# Swapping nanobody residues against a Leucobacter chlorite dismutase family protein

An arginine on one strand of this target, a chlorite dismutase family protein from Leucobacter, meets both the backbone and the side chains of the nanobody's CDR3 loop. Nearby lie a helix carrying more arginines and a patch of leucines.

Target sequence: MSDPAFDLAPVSAAPEAQVEPDGPELLFSLFATFRVSSSHPVVLDGRDVPGIVRELEDVARELDDEGVVLRGWYDVSGVRSDADLLVWLQGIAPEDLQWSLRQLRRTALLAPLIRTWGALGIVVDDAGSVVEASTDPLVDTAPRQWLSITTATAHPGTVRAVSGDVTVQVAAAHGVGDADWIVTHEADELAWIVNHLRDAGDGSARLGVLAGRLVDPAEIIEVLQ

Starting nanobody: QVQLQESGGGLVQAGGSLRLSCAASGSIPSIWDLTWYRQAPGKQREWVATMTSRGKTEYASSVEGRFTLSRDNAKNTVYLQMNSLKPEDTAVYYCNLEVLVEDYWGQGTQVTVSS

The two are predicted to dock like this:
């Protein structure tokens, strides 16, 4: 069997990778969940709590300076036993999202956590065509208090929504992870998301649903305890 | 599916050296980070050093200048050369391979630095 895609150093590194600044700007959404480890517990110095929070906030600013939007941190601890915390990142390059995860995970707060789930997709419009990152209206919206992420193996039939009580984003995830589609619903009330999902009808293609409440970096410490 | 195996831990006197190995097998996407973490008794796990798939290396301030990452493409292995070891470096060292949607860990290797 030939050497797999794992290549610590490319055997044929010529030609060099080219940056094409005039190509289409795709919009990627990356979701990652983390849980507290029973074998690698979080050990925090209470006197250093403001410094620990400041470190995470500084990383978020560094990501933003590099064009990666940290849309939100979400408390998912009461919803599923396999996750406590979720982060939602958006960017135009997978390499920048990978770098962003690296920066976040080396912080004192996240380094002891176990990553439990991830999803990556390219944001699409109602026709299933990729959106242009610079013109997508959802990029400029503030995060809402509640988030639901639905993963599915078939196109959900769900229509994007940039206004009203529930904001909806659809992303294509074919060939990345287990899902082909990722649908996010955001709202100021969880009940509005629940009603919207029931009104949308058939959930038979769903692989999973994850719900969480938006939290500030300072609140993350309470989520992890 | 990826499997990681660490090796090279052991007991060494302060000022000494060890080389840890993280051997990877399986099918890995082209974008990844290979990271060493460590955890001492009673402390939380902390980041030590990362090699990116493009070969860039980064080090925690506590080990910079003393620890060096390298790789051997023929063996699909990343090495952590640890020099000028201090008792504070005593920990279980874990190898982690992070890809965009998945995470893989080795079982860890014990490093003990006696004074």
């Amino acid at each position: 069997m030939s050497d797999p895609a794992f290549d610590l150093a490319p055997v044929s590194a010529a030609p060099e990778a080219q940056v094409e600044p005039d190509g289409p700007e795709l919009l990627f959404s990356l979701f990652a969940t983390f849980r507290v480890s029973s074998s690698h517990p979080v050990v925090l110095d209470g006197r250093d709590v403001p410094g620990i929070v400041r470190e995470l906030e500084d990383v978020a600013r560094e990501l933003d300076d590099e064009g990666v939007v940290l849309r939100g941190w979400y408390d998912v601890s009461g919803v599923r036993s396999d996750a406590d915390l979720l982060v939602w990142l958006q960017g135009i390059a997978p390499e920048d999202l990978q770098w962003s995860l690296r920066q976040l995970r080396r912080t004192a707060l996240l380094a002891p956590l176990i990553r439990t789930w991830g999803a990556l997709g390219i944001v699409v419009d109602d026709a299933g065509s990729v959106v242009e990152a610079s013109t997508d209206p959802l990029v400029d919206t503030a995060p809402r208090q509640w988030l639901s992420i639905t993963t599915a193996t078939a196109h959900p039939g769900t229509v994007r929504a940039v206004s009203g009580d529930v904001t909806v984003q659809v992303a294509a995830a074919h060939g990345v992870g287990d899902a082909d589609w990722i649908v996010t619903h955001e709202a100021d009330e969880l009940a509005w998301i629940v009603n919207h999902l029931r009104d949308a009808g058939d959930g038979s293609a769903r692989l999973g649903v994850l719900a969480g409440r938006l939290v500030d970096p300072a609140e993350i410490i309470e989520v992890l305890q | 599916q990826v499997q990681l195996q660490e090796s090279g831990g052991g007991l060494v006197q302060a000022g000494g050296s060890l080389r840890l190995s993280c051997a990877a097998s399986g099918s890995i996407p082209s974008i990844w980070d290979l990271t060493w973490y460590r955890q001492a008794p009673g402390k939380q796990r902390e980041w030590v050093a990362t090699m990116t798939s493009r070969g860039k290396t980064e080090y925690a301030s506590s080990v910079e200048g003393r620890f060096t990452l390298s790789r051997d493409n023929a063996k699909n292995t990343v090495y952590l050369q640890m020099n000028s070891l201090k008792p504070e470096d005593t920990a279980v060292y874990y190898c982690n391979l992070e890809v965009l949607v998945e995470d893989y860990w080795g079982q860890g290797t014990q490093v003990t630095v006696s004074s």

All structures and binding effects here are inferred by computation, not observed. Numbering is sequential along each chain and follows no antibody scheme.

## V99S

The CDR3 swap V99S improves predicted binding over the start. Serine keeps valine's backbone hydrogen bond to target Arg115. The pose shifts, bringing binder Leu100 against target Leu30 while some packing elsewhere is lost, so the benefit may be indirect. This design becomes the current lead.

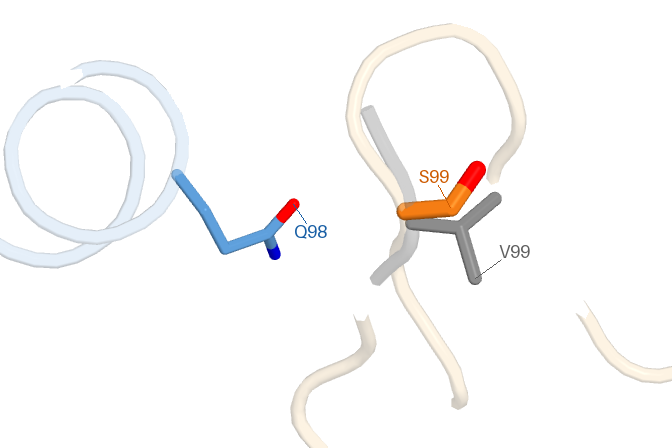
V99S beside target Gln98, with the old side chain gray, the new one orange and the target blue. These views use one predicted model apiece and draw its polar contacts as dashes; the description keeps to bonds found in a majority of the models.

## S30Y+E98P

With S30Y+E98P, computed binding goes down sharply. Position 30 in CDR1 has no steady contact before or after. In CDR3, proline keeps the backbone hydrogen bond to target Gln98 but loses glutamate's salt bridges to Arg105 and Arg115, and the pose moves. Proline may also distort the loop, though neither swap is isolated.

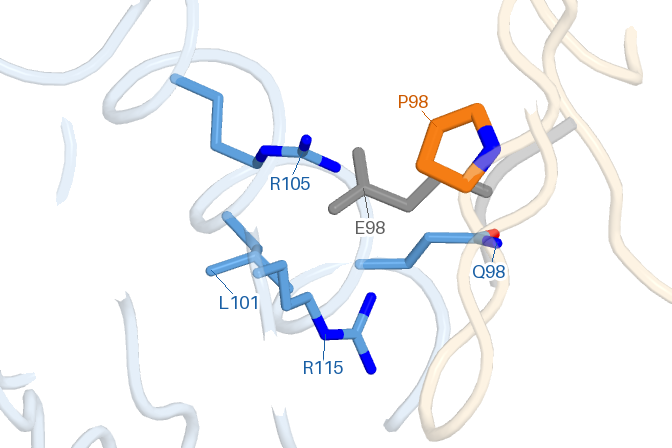
E98P with target Gln98, Leu101, Arg105 and Arg115.

## T52D+E58D

The CDR2 pair T52D+E58D scores below the current lead. Position 52 only grazes target Arg102 either way. Binder Glu58 forms salt bridges with both Arg102 and Arg106, whereas aspartate, perhaps too short, holds only Arg106. Binder Arg54 also loses its bridge to target Glu95.

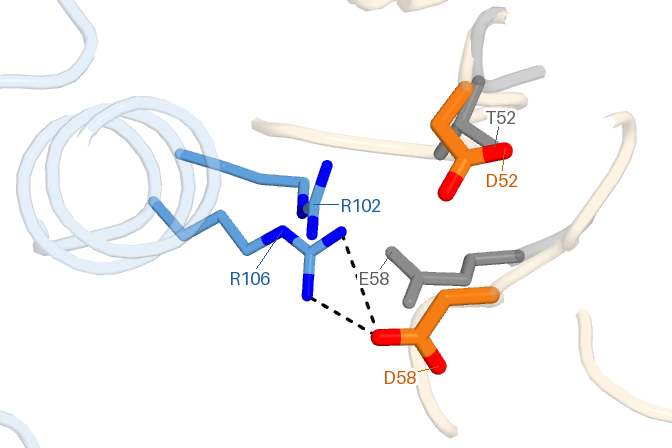
T52D+E58D with target Arg102 and Arg106.

## V101Y

Predicted binding is greatly reduced by V101Y. This CDR3 valine rests against target Gly118, Ala119, Leu120 and Val176. Tyrosine gains a backbone hydrogen bond with Gly118 but stops packing against it and Ala119, suggesting that the ring is too bulky here.

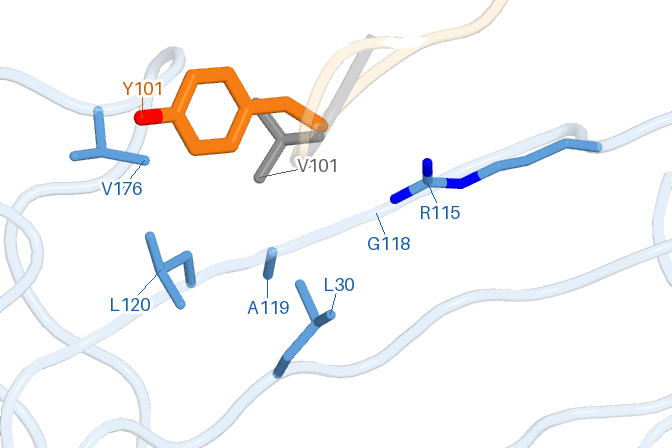
V101Y with target Gly118, Ala119, Leu120 and Val176.

## E102R

Computed binding goes down with E102R in CDR3. Glutamate hardly reaches target Arg115, while arginine makes a backbone hydrogen bond to it and a salt bridge to target Asp178. Arg115 also trades its bridge with binder Glu98 for one with Asp103. Positive charge near an arginine-rich surface may cost more than the new contacts return.

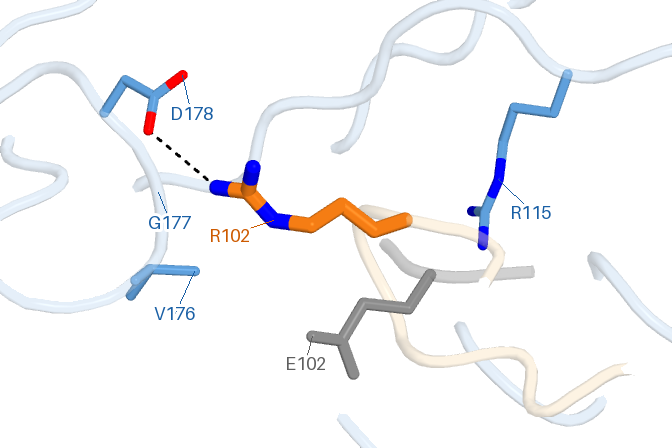
E102R with target Arg115 and Asp178.

## D33E+S99E

D33E+S99E scores far below the current lead. In CDR1, Asp33 normally hydrogen-bonds to target Gln98 and pairs with Arg102, while the backbone of binder Ser99 holds Arg115. The new design cannot be placed reliably on the target, so contacts cannot explain the drop.

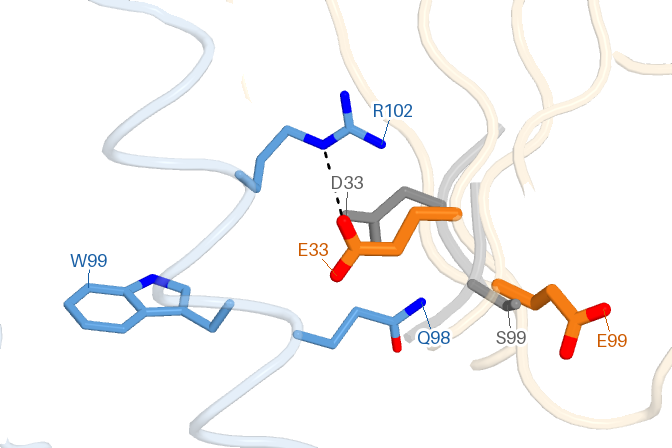
D33E+S99E with target Gln98, Trp99 and Arg102.

## R54N+L100I

R54N+L100I reduces predicted binding. In CDR2, neutral asparagine gives up arginine's salt bridge and packing with target Glu95. In CDR3, isoleucine keeps most of leucine's contacts but no longer reaches target Pro94. Either the lost charge pair or the altered shape could be responsible.

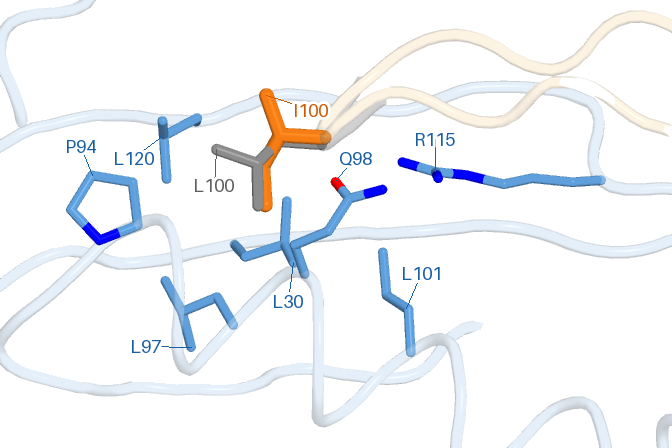
L100I with target Leu30, Pro94, Leu97, Gln98 and Leu120.

## E98D+S99T

Predicted binding is essentially unchanged by E98D+S99T. Aspartate retains the salt bridges to target Arg105 and Arg115, and threonine retains the backbone bond to Arg115. These conservative swaps seem tolerated together, although the pose shifts and binder Leu100 leaves target Leu30. Neither is carried forward.

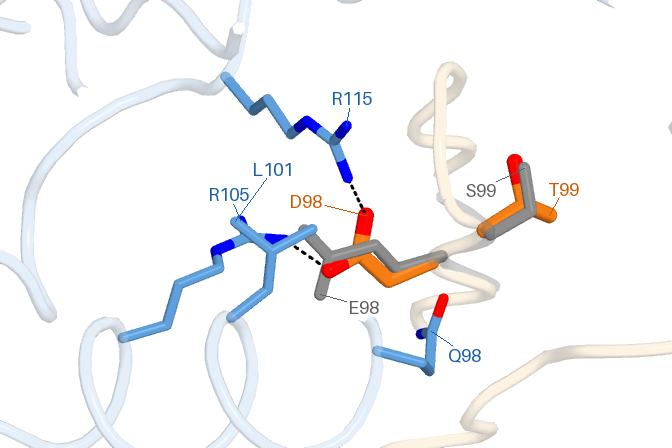
E98D+S99T with target Gln98, Arg105 and Arg115.

## D103P

After D103P in CDR3, computed binding goes down steeply. Proline lies against target Arg115 and Thr116 but cannot replace aspartate's salt bridge to Arg105. Binder Asp33 also loses its hydrogen bond to target Gln98. Both the missing charge and a constrained backbone are plausible causes.

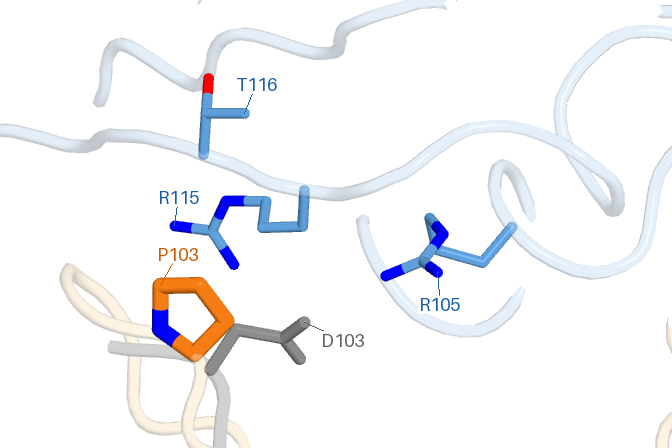
D103P with target Arg105, Arg115 and Thr116.

## I28L+S30T

I28L+S30T scores about level with the current lead. Neither CDR1 position touches the target steadily, before or after. New packing elsewhere, including binder Tyr94 against target His40, brings no clear advantage, and the pair is not kept.

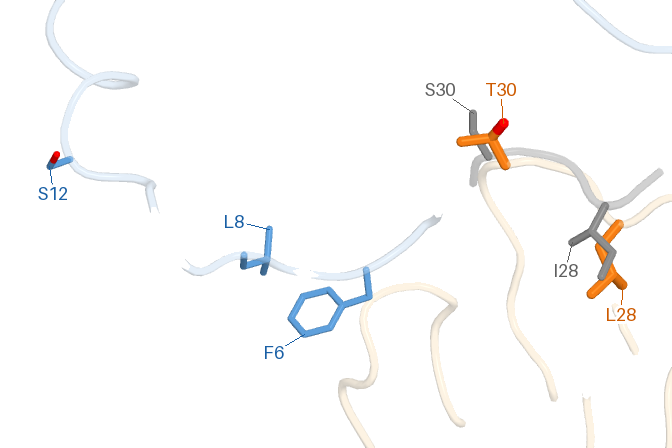
I28L+S30T with target Phe6, Leu8 and Ser12.

## D33L+L100M

For D33L+L100M, predicted binding is much reduced. Leucine cannot reproduce binder Asp33's salt bridge to target Arg102, and methionine reshapes a side chain that sits among target Pro94, Leu97 and Leu120. No dependable pose emerges, so the cause remains uncertain.

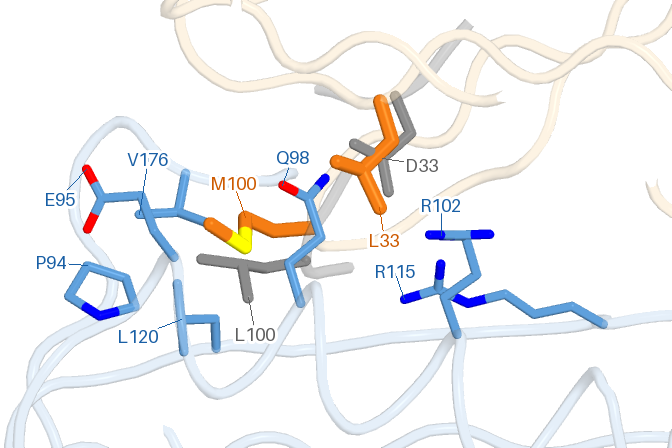
D33L+L100M with target Pro94, Gln98, Arg102 and Leu120.

## S99E

On its own, S99E scores far below the current lead. The backbone bond to target Arg115 survives, but binder Ile31 leaves target Pro94 and binder Leu100 leaves target Leu30. A long, charged side chain may disturb nearby packing, despite contacts gained elsewhere. This swap could account for the earlier D33E+S99E drop, leaving the effect of D33E unknown.

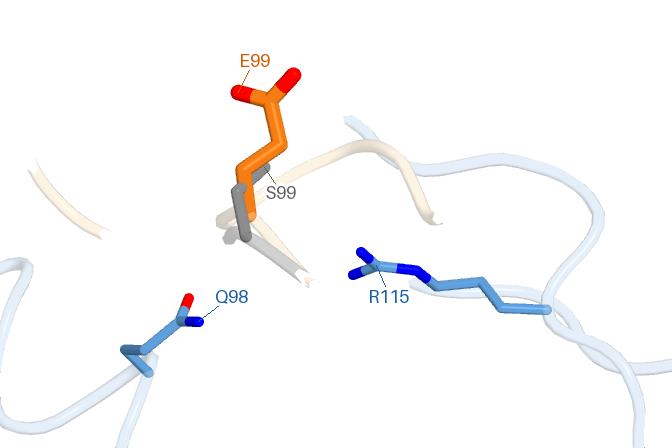
S99E with target Gln98 and Arg115.

## V101T

Computed binding holds roughly steady with V101T. Threonine, branched like valine and similar in size, stays against target Gly118, Ala119 and Leu120, though it loses Val176. Set beside the tyrosine result, this suggests size matters more here than strict hydrophobicity. The current lead keeps valine.

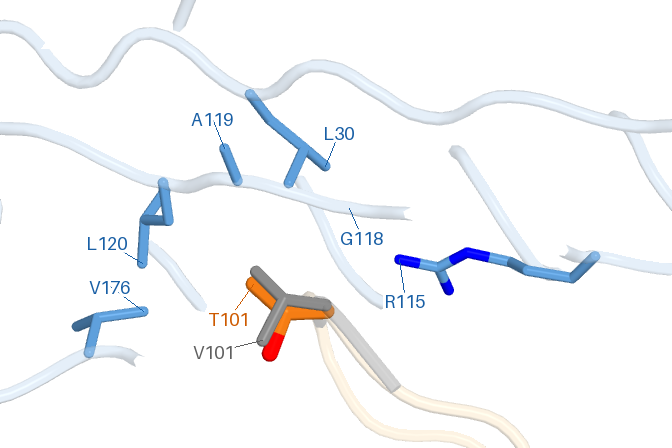
V101T with target Gly118, Ala119, Leu120 and Val176.

## I31L+E98S

I31L+E98S scores above the current lead and replaces it, with V99S retained. In CDR1, leucine covers target Pro94, Glu95 and Gln98 just as isoleucine does. Serine keeps the backbone bond to target Gln98 but gives up the salt bridges to Arg105 and Arg115, so those appear dispensable. Binder Ala24 and Ile28 gain packing against target Phe6, which may help, but neither swap can be credited alone.

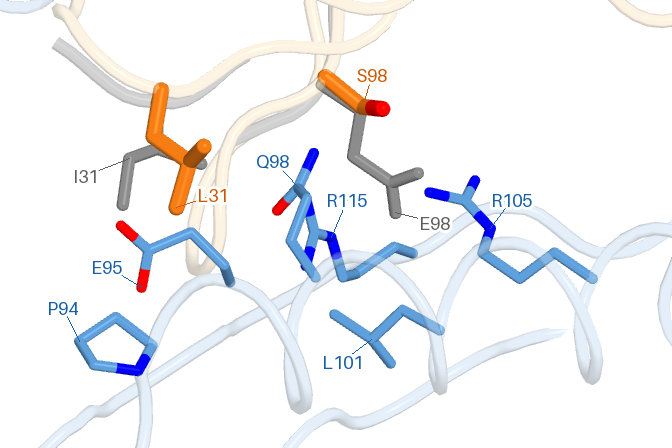
I31L+E98S with target Pro94, Glu95, Gln98, Arg105 and Arg115.

## G26Y+V101Y

Against this new lead, G26Y+V101Y greatly reduces predicted binding. Position 26 in CDR1 makes no lasting contact as either residue. Binder Tyr101 hydrogen-bonds to the backbone of target Val176 but loses valine's packing with Ala119 and Leu120, and some packing around target Phe6 disappears. V101Y is the likelier cause, given its earlier result alone.

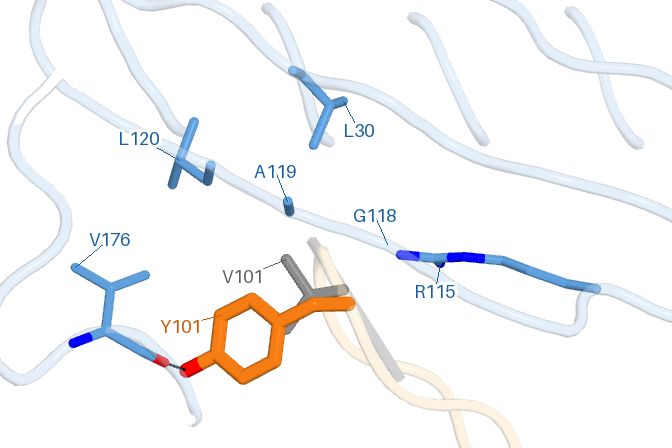
V101Y with target Gly118, Ala119, Leu120 and Val176.

## S30G

S30G leaves predicted binding about unchanged. Neither serine nor glycine engages the target steadily, and the other contacts stay as they are. The current lead remains in place.

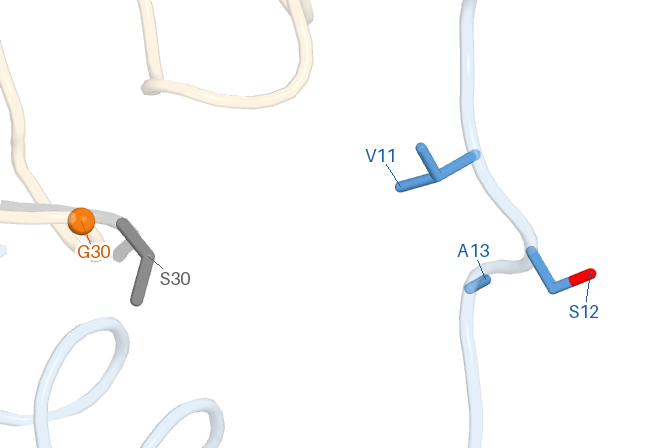
S30G with target Val11, Ser12 and Ala13.

## P29S+S30G

Computed binding goes up with P29S+S30G, and both swaps are kept. Neither CDR1 position has a steady contact before or after. However, binder Gly26 gains a backbone hydrogen bond with target Phe6, and framework Tyr37 now meets target Arg105 and Ala111, while some contacts lapse, including binder Val101 with target Val176. Since S30G alone is neutral, removing proline probably lets the loop settle differently, possibly with help from the glycine.

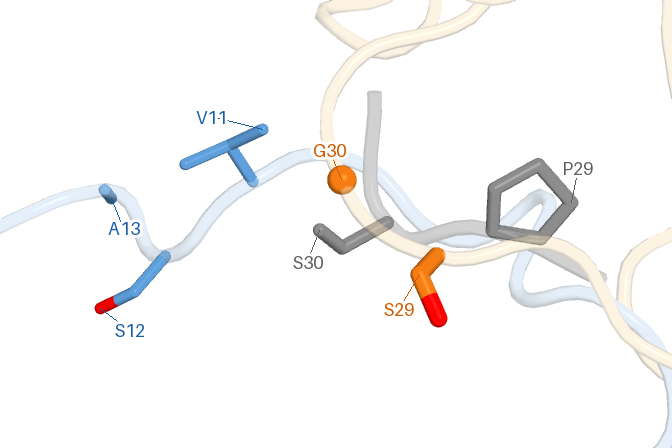
P29S+S30G with target Val11, Ser12 and Ala13.

## P29S+S30G+I31L+E98S+V99S

The best design overall combines P29S+S30G+I31L+E98S+V99S. It scores far above the start, and its interface is predicted with confidence.

Final nanobody: QVQLQESGGGLVQAGGSLRLSCAASGSISGLWDLTWYRQAPGKQREWVATMTSRGKTEYASSVEGRFTLSRDNAKNTVYLQMNSLKPEDTAVYYCNLSSLVEDYWGQGTQVTVSS

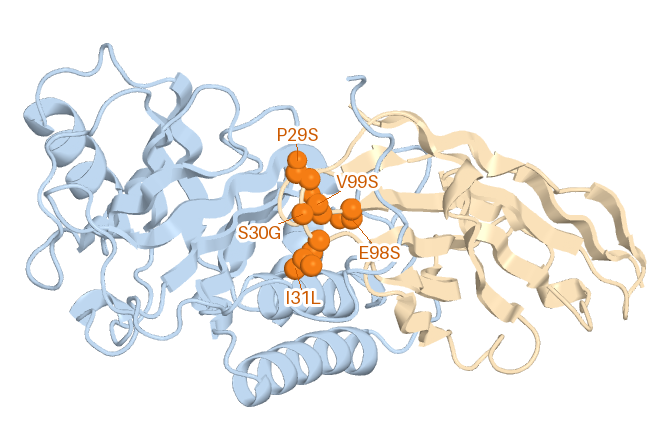
The whole final complex, with the target pale blue, the binder pale orange and the side chains that differ from the start as orange spheres.

## What this target wants from a binder

The predictions favor a CDR3 that holds target Gln98 and Arg115 through its backbone. They favor leucine at binder position 100, against the target's leucine patch, and a compact valine or threonine at 101, over target Gly118 and Ala119. Position 99 suits a small polar residue. Position 98 need not be acidic: in the final model, its serine hydrogen-bonds to target Arg105 and Arg115.

Along the target helix, the favored design keeps complementary charges. Binder Asp33 pairs with target Arg102, Glu58 with Arg102 and Arg106, Asp103 with Arg105, and Arg54 with Glu95. Their individual importance is less certain, since the evidence comes from paired swaps or a proline.

In CDR1, the predictions favor serine and glycine at 29 and 30, with an aliphatic side chain at 31 and the loop lying against target Phe6. Framework Gln39, Gln44 and Arg45 supply polar contacts around target His40 and Pro112, although no swap tests them.

The computed results argue against a bulky ring at binder position 101, glutamate at 99, arginine at 102 and proline at 103, and more tentatively against proline at 98 or a shorter acid at 58.